Q: The target is a PEGA domain-containing protein from Paenibacillus, possibly just one domain of it. Its sequence is: MNSQSLLELKRLSQFVNKLRDFKIIINDSEVGIIKDGNIKEIRLEPGEYEIYLKIDWCRSNKYRFTISENEKIKLECGSPLTGSRIIIPFLIFFYISIGKNRYLYIKKNND

The starting design is a minibinder of 91 residues: MKETLEFIIKQFYKLHGKFGKLIAENASSSKMKKLQSEANELSIYAKKVYKEVENSDEDDEYKKALLFQLYNTIMLIAMLRFLIKIVLKNQ

Co-folded model of the target and the binder:
């Protein structure tokens, strides 16, 4: 069956983790990677899904969605870490210590 | 050079995990001193790699991104080394 249902995942271009790939996990299976600043399109059969991004031992929040036939869903991912160059390492240390499951984010892209 | 960065980051995460395990086990100072040595060695290596990238003849966005990632990783290692030192002082 040819599916026209499409997931569009945009990774915000950010200096933190710029050279590092995020693994894309859908329904507990790795389906690919997404590089800094890139957009990835993933064909899906209509149904219910859970997506998150993973890097090292850390991940994003999990995002659940239902996609209909011929529907396009747009999501954005990136790092929630913002601040001066001096502050970034302390934020990283905090997240890898007690916030691993929020080291990245994924959310609906309405832009 | 990206591969070397990935190696350093992976080694840091291993040491960070070992630190957490040793804390949870209330482990001996002997095990914590071994972790300290490993963290010190990684710190020296990461700083060496930073110098090598800094002295490369690439002057572009790739080099800047590498140095930023190495700086962050060096700082992470430094914070881990600081915590290890505090634990050893209190044993």
């Amino acid at each position: 069956m040819n599916s026209q249902s499409l997931l569009e995942l945009k990774r915000l271009s950010q200096f933190v983790n710029k050279l590092r790939d995020f693994k894309i996990i859908i329904n507990d299976s790795e389906v690919g990677i997404i590089k800094d600043g890139n957009i990835k399109e993933i064909r899906l059969e209509p149904g219910e899904y859970e997506i998150y991004l993973k890097i090292d031992w850390c991940r994003s929040n999990k995002y659940r969605f239902t996609i209909s036939e011929n529907e396009k869903i747009k999501l954005e991912c990136g790092s929630p870490l913002t601040g001066s160059r001096i502050i970034i390492p302390f934020l990283i240390f905090f997240y890898i210590s007690i916030g691993k499951n929020r080291y990245l984010y994924i959310k609906k892209n309405n832009d | 050079m990206k591969e070397t960065l990935e190696f350093i980051i992976k080694q840091f995460y291993k040491l960070h995990g070992k630190f957490g395990k040793l804390i949870a086990e209330n482990a001996s100072s002997s095990k914590m001193k071994k972790l300290q040595s490993e963290a010190n060695e990684l710190s020296i290596y990461a700083k060496k790699v930073y110098k090598e990238v800094e002295n490369s003849d690439e002057d572009d966005e790739y080099k800047k991104a590498l140095l930023f990632q190495l700086y962050n990783t060096i700082m992470l290692i430094a914070m881990l080394r600081f915590l290890i030192k505090i634990v050893l002082k209190n044993q």

Where do they meet?

A: The target offers a hydrophobic helical patch, including Pro89, Ile92, Phe93 and Ile96, and loops that mix Phe15, Leu19 and Trp57 with charged Arg20, Asp56 and Arg85. The binder covers this site with helices 1 and 3. All structures and outcomes here are predictions, with no measured affinities behind them. Each trial mutates the best binder so far, called the reference, and is compared with it.

Q: What comes of changing the binder's Phe68 to Tyr?

A: Phe68, in helix 3, rests against the target's Phe15, Arg85 and Ile88. The variant is a better predicted binder and becomes the reference. Tyr68 lies against the target's Phe15 and Val16, while binder Ala65 loses touch with Phe15. The hydroxyl may favor a different ring position along this loop.

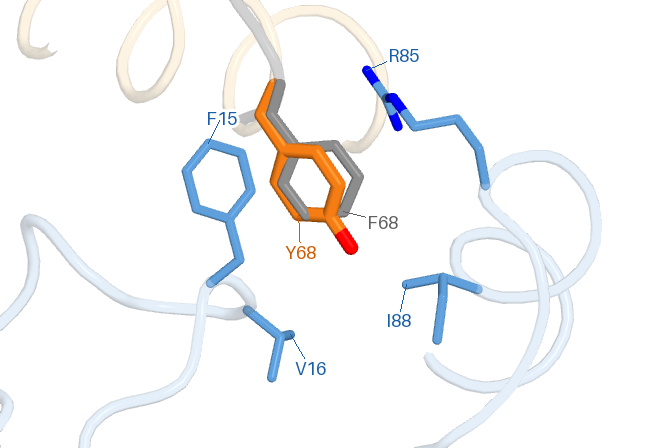
Phe68 to Tyr, with the old side chain gray, the new one orange, and target residues Phe15, Val16, Arg85 and Ile88 blue. These views use one predicted model apiece and draw its polar contacts as dashes; only those that persist from model to model count as bonds in the text.

Q: What about Ala65 to Met with Leu67 to Gln?

A: In helix 3, Ala65 touches the target's Leu19, and Leu67 grazes its Arg85. The pair ranks lower and is dropped. Met65 reaches the target's Phe15, Lys18 and Leu19, while Gln67 has no lasting contact. The extra packing does not explain the decline.

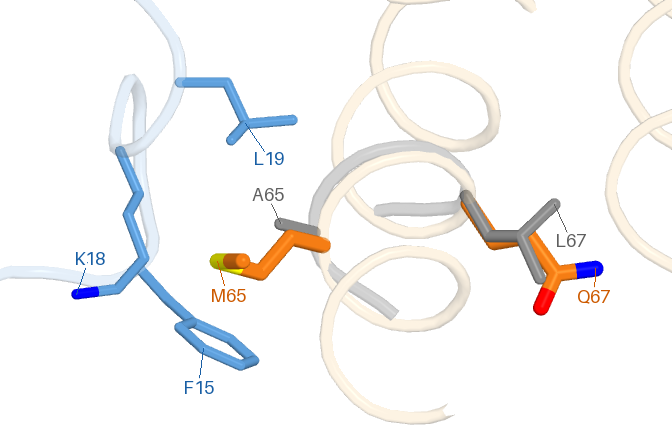
Ala65 to Met and Leu67 to Gln, with target Phe15, Lys18 and Leu19.

Q: And Tyr71 to Trp with Leu80 to Phe?

A: Also in helix 3, Tyr71 leans on the target's Arg85 and Pro89, and Leu80 just reaches its Phe93. These mutations are predicted to impair binding, so the reference stays. Both new rings only brush those partners, and binder Phe12 and His16 lose their packing against Phe93. The added bulk may unsettle helix 1.

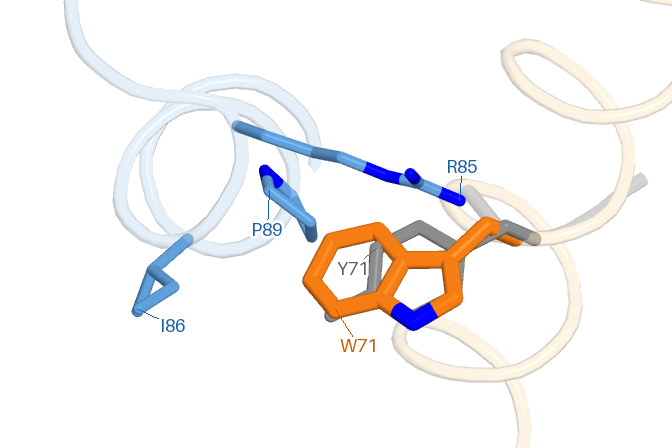
Tyr71 to Trp beside target Arg85, Ile86 and Pro89.

Q: How does Tyr68 to Lys fare?

A: Tyr68 covers the target's Phe15 and Val16. With lysine, the design is far less likely to bind, by the model, and is discarded. No reliable pose emerges, but a flexible, charged chain is probably a poor substitute for a ring against these nonpolar residues.

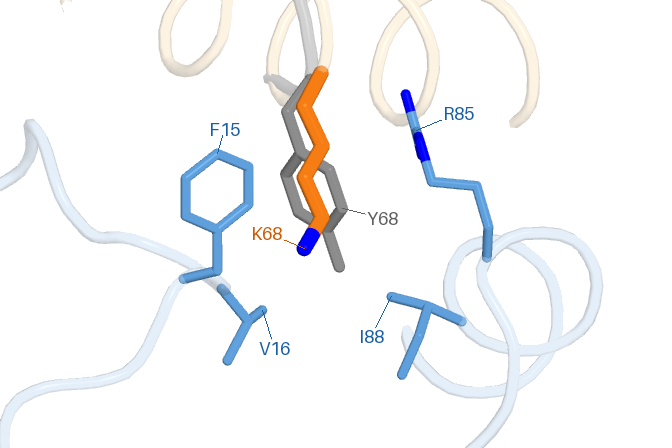
Tyr68 to Lys, laid onto the reference's pose, near target Phe15, Val16, Arg85 and Ile88.

Q: What about Tyr68 to Phe together with Leu76 to Met?

A: Tyr68 meets the target's Phe15 and Val16, and Leu76, in helix 3, its Ile92 and Phe93. This is a poorer predicted binder and is not kept. Both positions hold their partners, and Phe68 adds the target's Arg85 and Ile88, but binder Tyr71 stops packing against Arg85. Either mutation could be responsible.

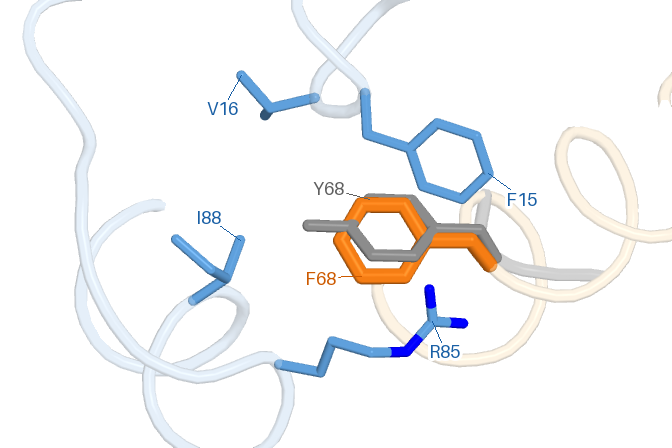
Tyr68 to Phe among target Phe15, Val16, Arg85 and Ile88.

Q: What does Tyr71 to Trp do alone?

A: Tyr71 sits against the target's Arg85 and Pro89. The variant ranks about the same, leaving the reference in place. Trp71 keeps both partners, so either ring seems to serve. The earlier decline therefore probably comes from Leu80 to Phe, alone or in combination.

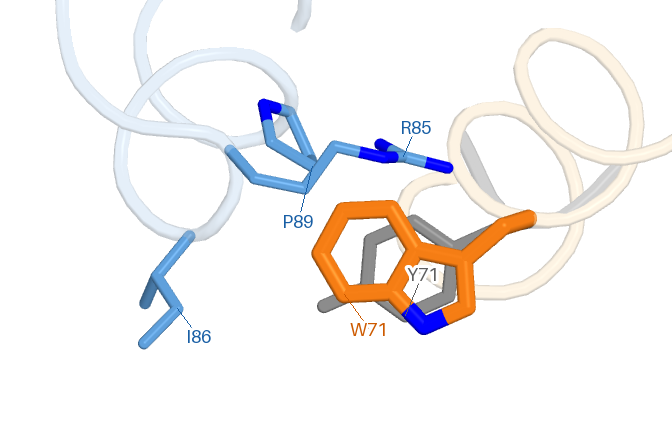
Tyr71 to Trp with target Arg85, Ile86 and Pro89.

Q: And His16 to Ala with Asn72 to Glu?

A: His16, in helix 1, contacts the target's Phe93 and Ile96 and hydrogen-bonds to its Ser97. Asn72, in helix 3, touches target Ile92. The pair ranks far lower and is set aside. The model cannot place it with confidence. Alanine probably gives up packing, while glutamate may bury a charge against a nonpolar surface.

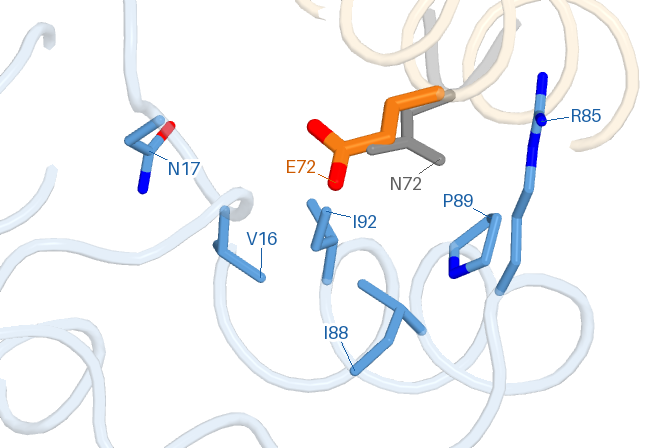
Asn72 to Glu near target Arg85, Ile88, Pro89 and Ile92.

Q: What happens with Ile8 to Val and Gln69 to Glu?

A: Ile8, in helix 1, has no stable target contact, while Gln69, in helix 3, hydrogen-bonds to the backbone of target Phe15. The pair is predicted to improve binding, and both join Tyr68 in the reference. Glu69 bonds to the backbone of target Asn17 instead, binder Ala65 gains contact with target Lys18, and Val8 stays off the interface. A carboxylate is a good acceptor for a backbone NH, which may help, though neither mutation is tried alone.

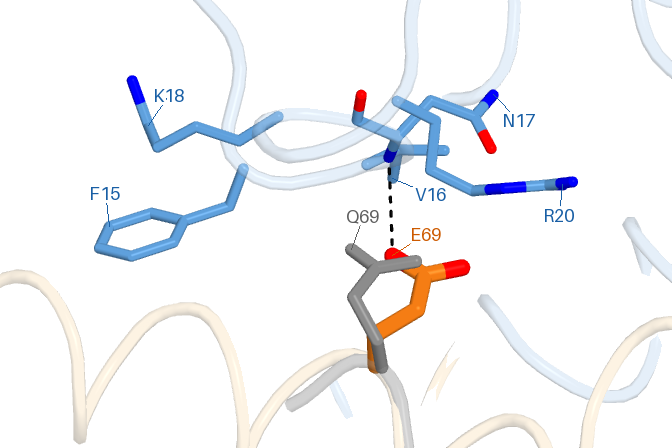
Gln69 to Glu beside target Phe15, Val16, Asn17, Lys18 and Arg20.

Q: On this reference, what does Tyr68 to Phe do by itself?

A: Tyr68 again lies on the target's Phe15 and Val16. Removing its hydroxyl gives a poorer predicted binder, so tyrosine stays. Phe68 adds target Arg85, but binder Tyr71 loses that residue and binder Ala65 loses target Lys18. Tyrosine may be preferred because it leaves its neighbors better placed.

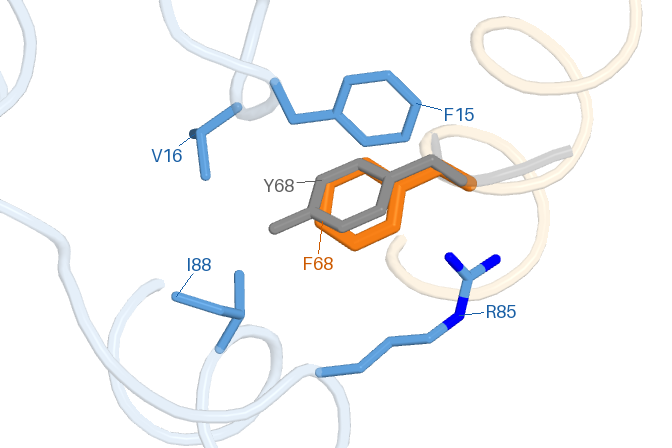
Tyr68 to Phe with target Phe15, Val16, Arg85 and Ile88.

Q: And Leu67 to Val?

A: Leu67 has no persistent contact in this reference. Predicted binding is essentially unchanged, and leucine is retained. Val67 only skims the target's Arg85, suggesting a peripheral position.

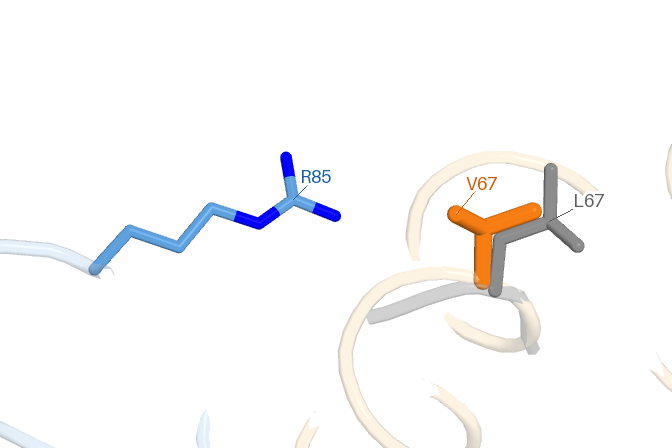
Leu67 to Val near target Arg85.

Q: What about Tyr62 to Gln with Asn72 to His?

A: In helix 3, Tyr62 rests on the target's Leu19, and Asn72 on its Ile92. The variant is a much poorer predicted binder and is dropped. Gln62 hardly reaches Leu19, and binder Ala65 loses target Lys18, although His72 spreads across the target's Ile88, Pro89 and Ile92. Uncovering Leu19, crowding position 72, or both could be the cause.

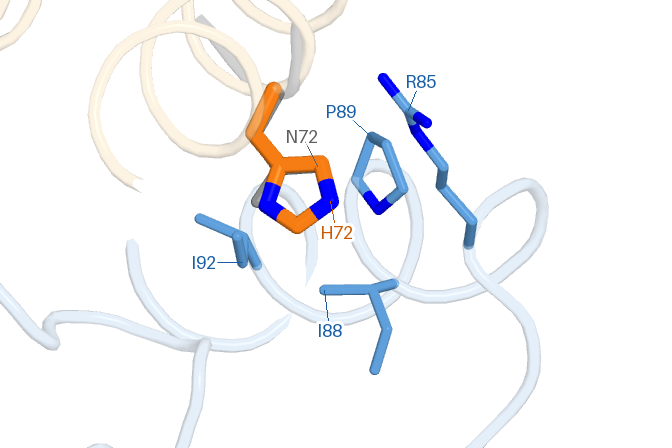
Asn72 to His among target Arg85, Ile88, Pro89 and Ile92.

Q: How about Phe12 to Ala with Leu76 to Lys?

A: Phe12, in helix 1, contacts the target's Phe93 and Ile96, and Leu76 its Ile92 and Phe93. The mutations are predicted to impair binding severely, and neither is kept. There is no dependable pose to inspect. Removing a ring and adding a charge probably spoils the match to the hydrophobic patch.

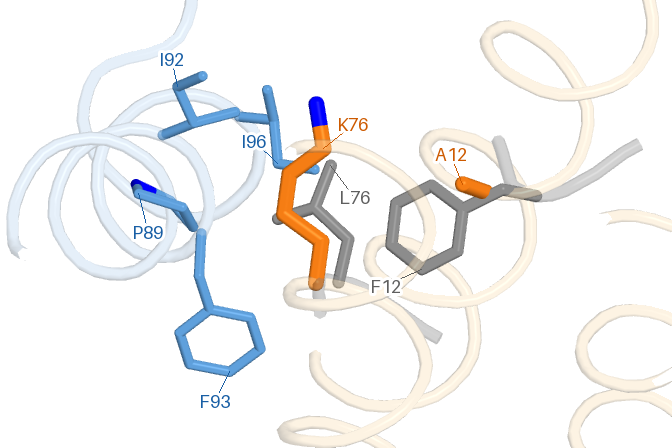
Leu76 to Lys and Phe12 to Ala, with target Pro89, Ile92, Phe93 and Ile96.

Q: What do Ile9 to Arg and Tyr13 to Arg do?

A: In helix 1, Ile9 lies along the target's Arg20, and Tyr13 against its Asp56, Trp57 and Ile96. The design ranks lower, so the reference stands. Arg13 forms a salt bridge with Asp56 but leaves Ile96, and binder Lys10 loses its own bridge to Asp56. Arg9 puts positive charge beside target Arg20. The new bridge seems only to replace another, at a cost in packing and repulsion.

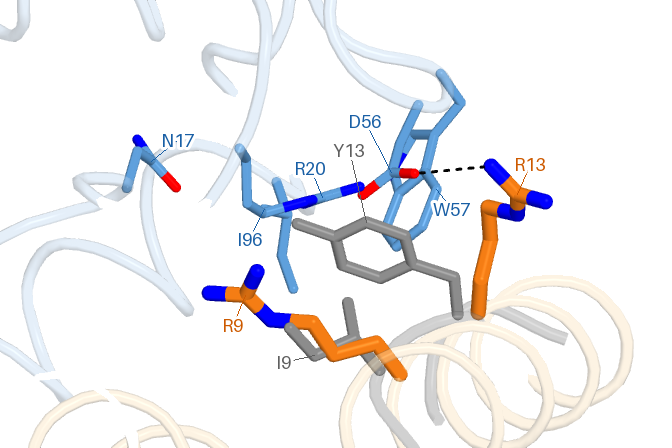
Tyr13 to Arg and Ile9 to Arg, with target Arg20, Asp56, Trp57 and Ile96.

Q: And Tyr62 to Trp with Tyr71 to Gln?

A: Tyr62 touches the target's Leu19, and Tyr71 its Arg85 and Pro89. By the model, this variant is less likely to bind, and it goes no further. Trp62 merely grazes Leu19 and Gln71 grazes Arg85, which binder Tyr68 now contacts. Looser packing at both positions is a plausible reason, since even the larger ring covers less.

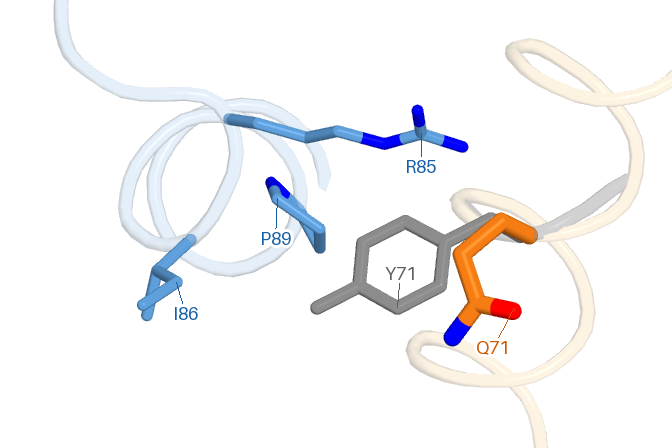
Tyr71 to Gln beside target Arg85, Ile86 and Pro89.

Q: What of Leu66 to Ile with Met79 to Lys?

A: In helix 3, Leu66 meets the target's Leu19, and Met79 nestles against its Pro89, Phe90 and Phe93. The pair ranks far lower and is discarded. Its placement is uncertain. A charge amid nonpolar residues looks the likelier problem, though branched isoleucine could also disturb the helix.

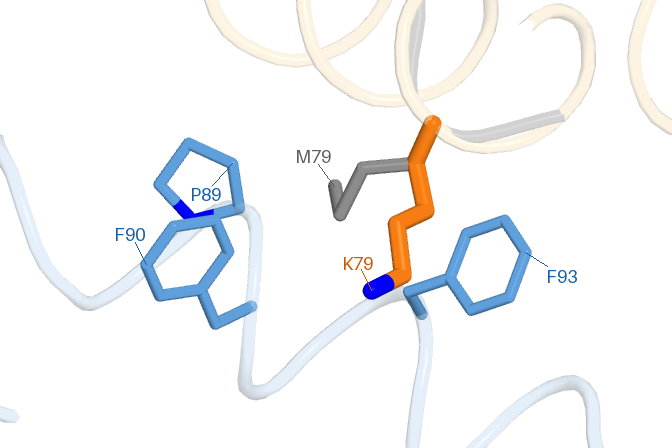
Met79 to Lys near target Pro89, Phe90 and Phe93.

Q: And Tyr68 to Met paired with Met79 to Lys?

A: Tyr68 contacts the target's Phe15 and Val16, and Met79 its Pro89, Phe90 and Phe93. This too is a far poorer predicted binder, and the reference is unchanged. Again no trustworthy pose appears. The shared Lys79 is the natural suspect, although it never appears alone.

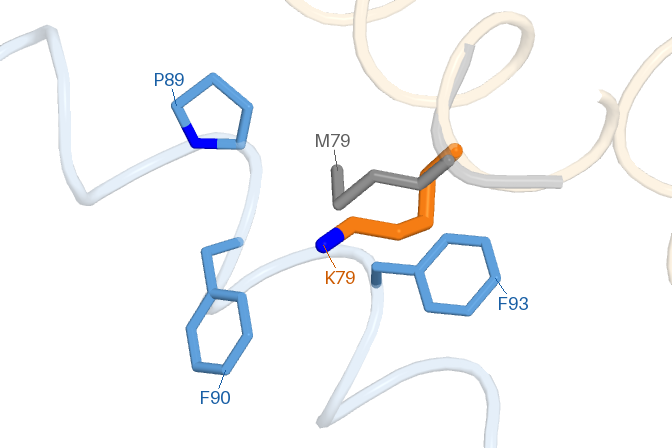
Met79 to Lys with target Pro89, Phe90 and Phe93.

Q: What happens with His16 to Phe and Tyr71 to Trp?

A: His16 touches the target's Phe93 and Ile96 and bonds to its Ser97, while Tyr71 meets its Arg85 and Pro89. The pair is predicted to improve binding greatly and enters the reference. Phe16 gives up Ser97 and sits against the target's Trp57, Phe93 and Ile96. Trp71 adds target Ile86 and binder Met75 gains target Phe90, though binder Phe12 loses Phe93. Broader hydrophobic contact may outweigh the lost hydrogen bond. Trp71 alone makes little difference on an earlier reference, which points to Phe16 or the combination.

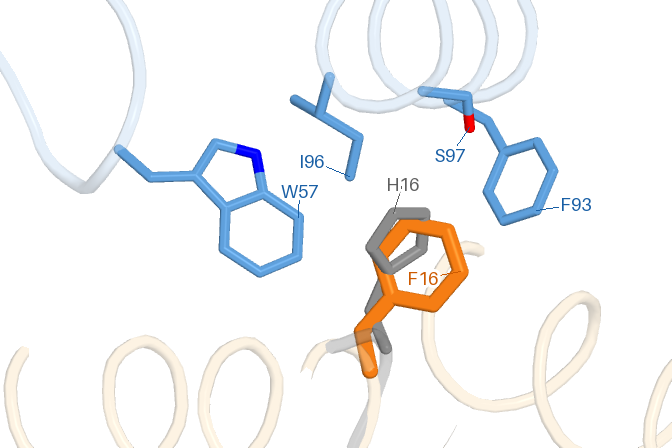
His16 to Phe among target Trp57, Phe93, Ile96 and Ser97.

Q: How does Glu6 to Ser fare?

A: Glu6, in helix 1, forms a salt bridge with the target's Arg20. The variant ranks lower, so glutamate remains. Ser6 makes no lasting contact, and new packing of binder Lys2 against target Leu19 apparently cannot replace the charge pair.

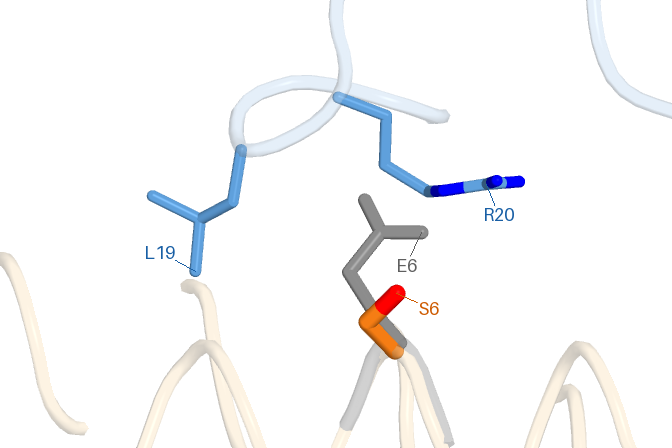
Glu6 to Ser near target Leu19 and Arg20.

Q: Which design is best overall?

A: It carries Ile8 to Val, His16 to Phe, Phe68 to Tyr, Gln69 to Glu and Tyr71 to Trp. It is a far better predicted binder than the start, with a confidently modelled interface. Its sequence is: MKETLEFVIKQFYKLFGKFGKLIAENASSSKMKKLQSEANELSIYAKKVYKEVENSDEDDEYKKALLYELWNTIMLIAMLRFLIKIVLKNQ

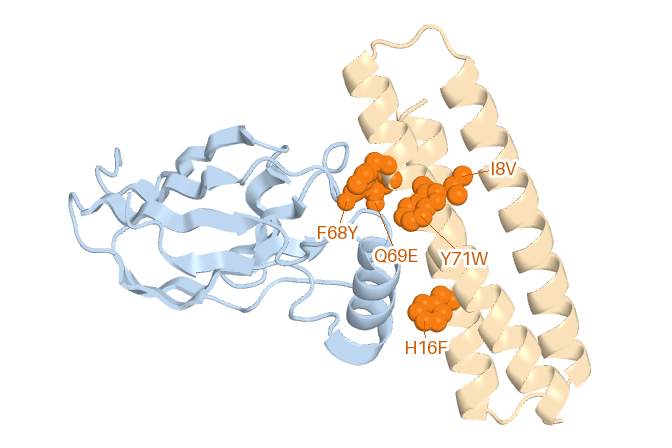
The final complex, with the target pale blue, the binder pale orange, and side chains that differ from the start as orange spheres.

Q: What does this target want from a binder?

A: The predictions favor nonpolar cover for the target's helical patch and nearby Trp57, supplied by the binder's aromatic Phe12, Tyr13 and Phe16 and its Met75, Leu76, Met79 and Leu83. Along the loops, they favor binder Tyr68 against target Phe15 and Val16, an aromatic ring at binder position 71 against target Arg85, and binder Tyr62, Ala65 and Leu66 around target Leu19. Charges fit where they have partners: binder Glu6 with target Arg20, binder Lys10 with target Asp56, and binder Glu69 with the backbone of target Asn17.

The predictions disfavor lysine at binder position 68, losing the hydroxyl there, and removing the Glu6 bridge. Less certainly, because the mutations come in pairs, they argue against charges at binder positions 72, 76 and 79, arginines at 9 and 13, extra bulk at 80, and stripping the rings from 12, 16, 62 or 71. An added contact is not enough by itself: the favored side chains suit the surface they face and work with their neighbors.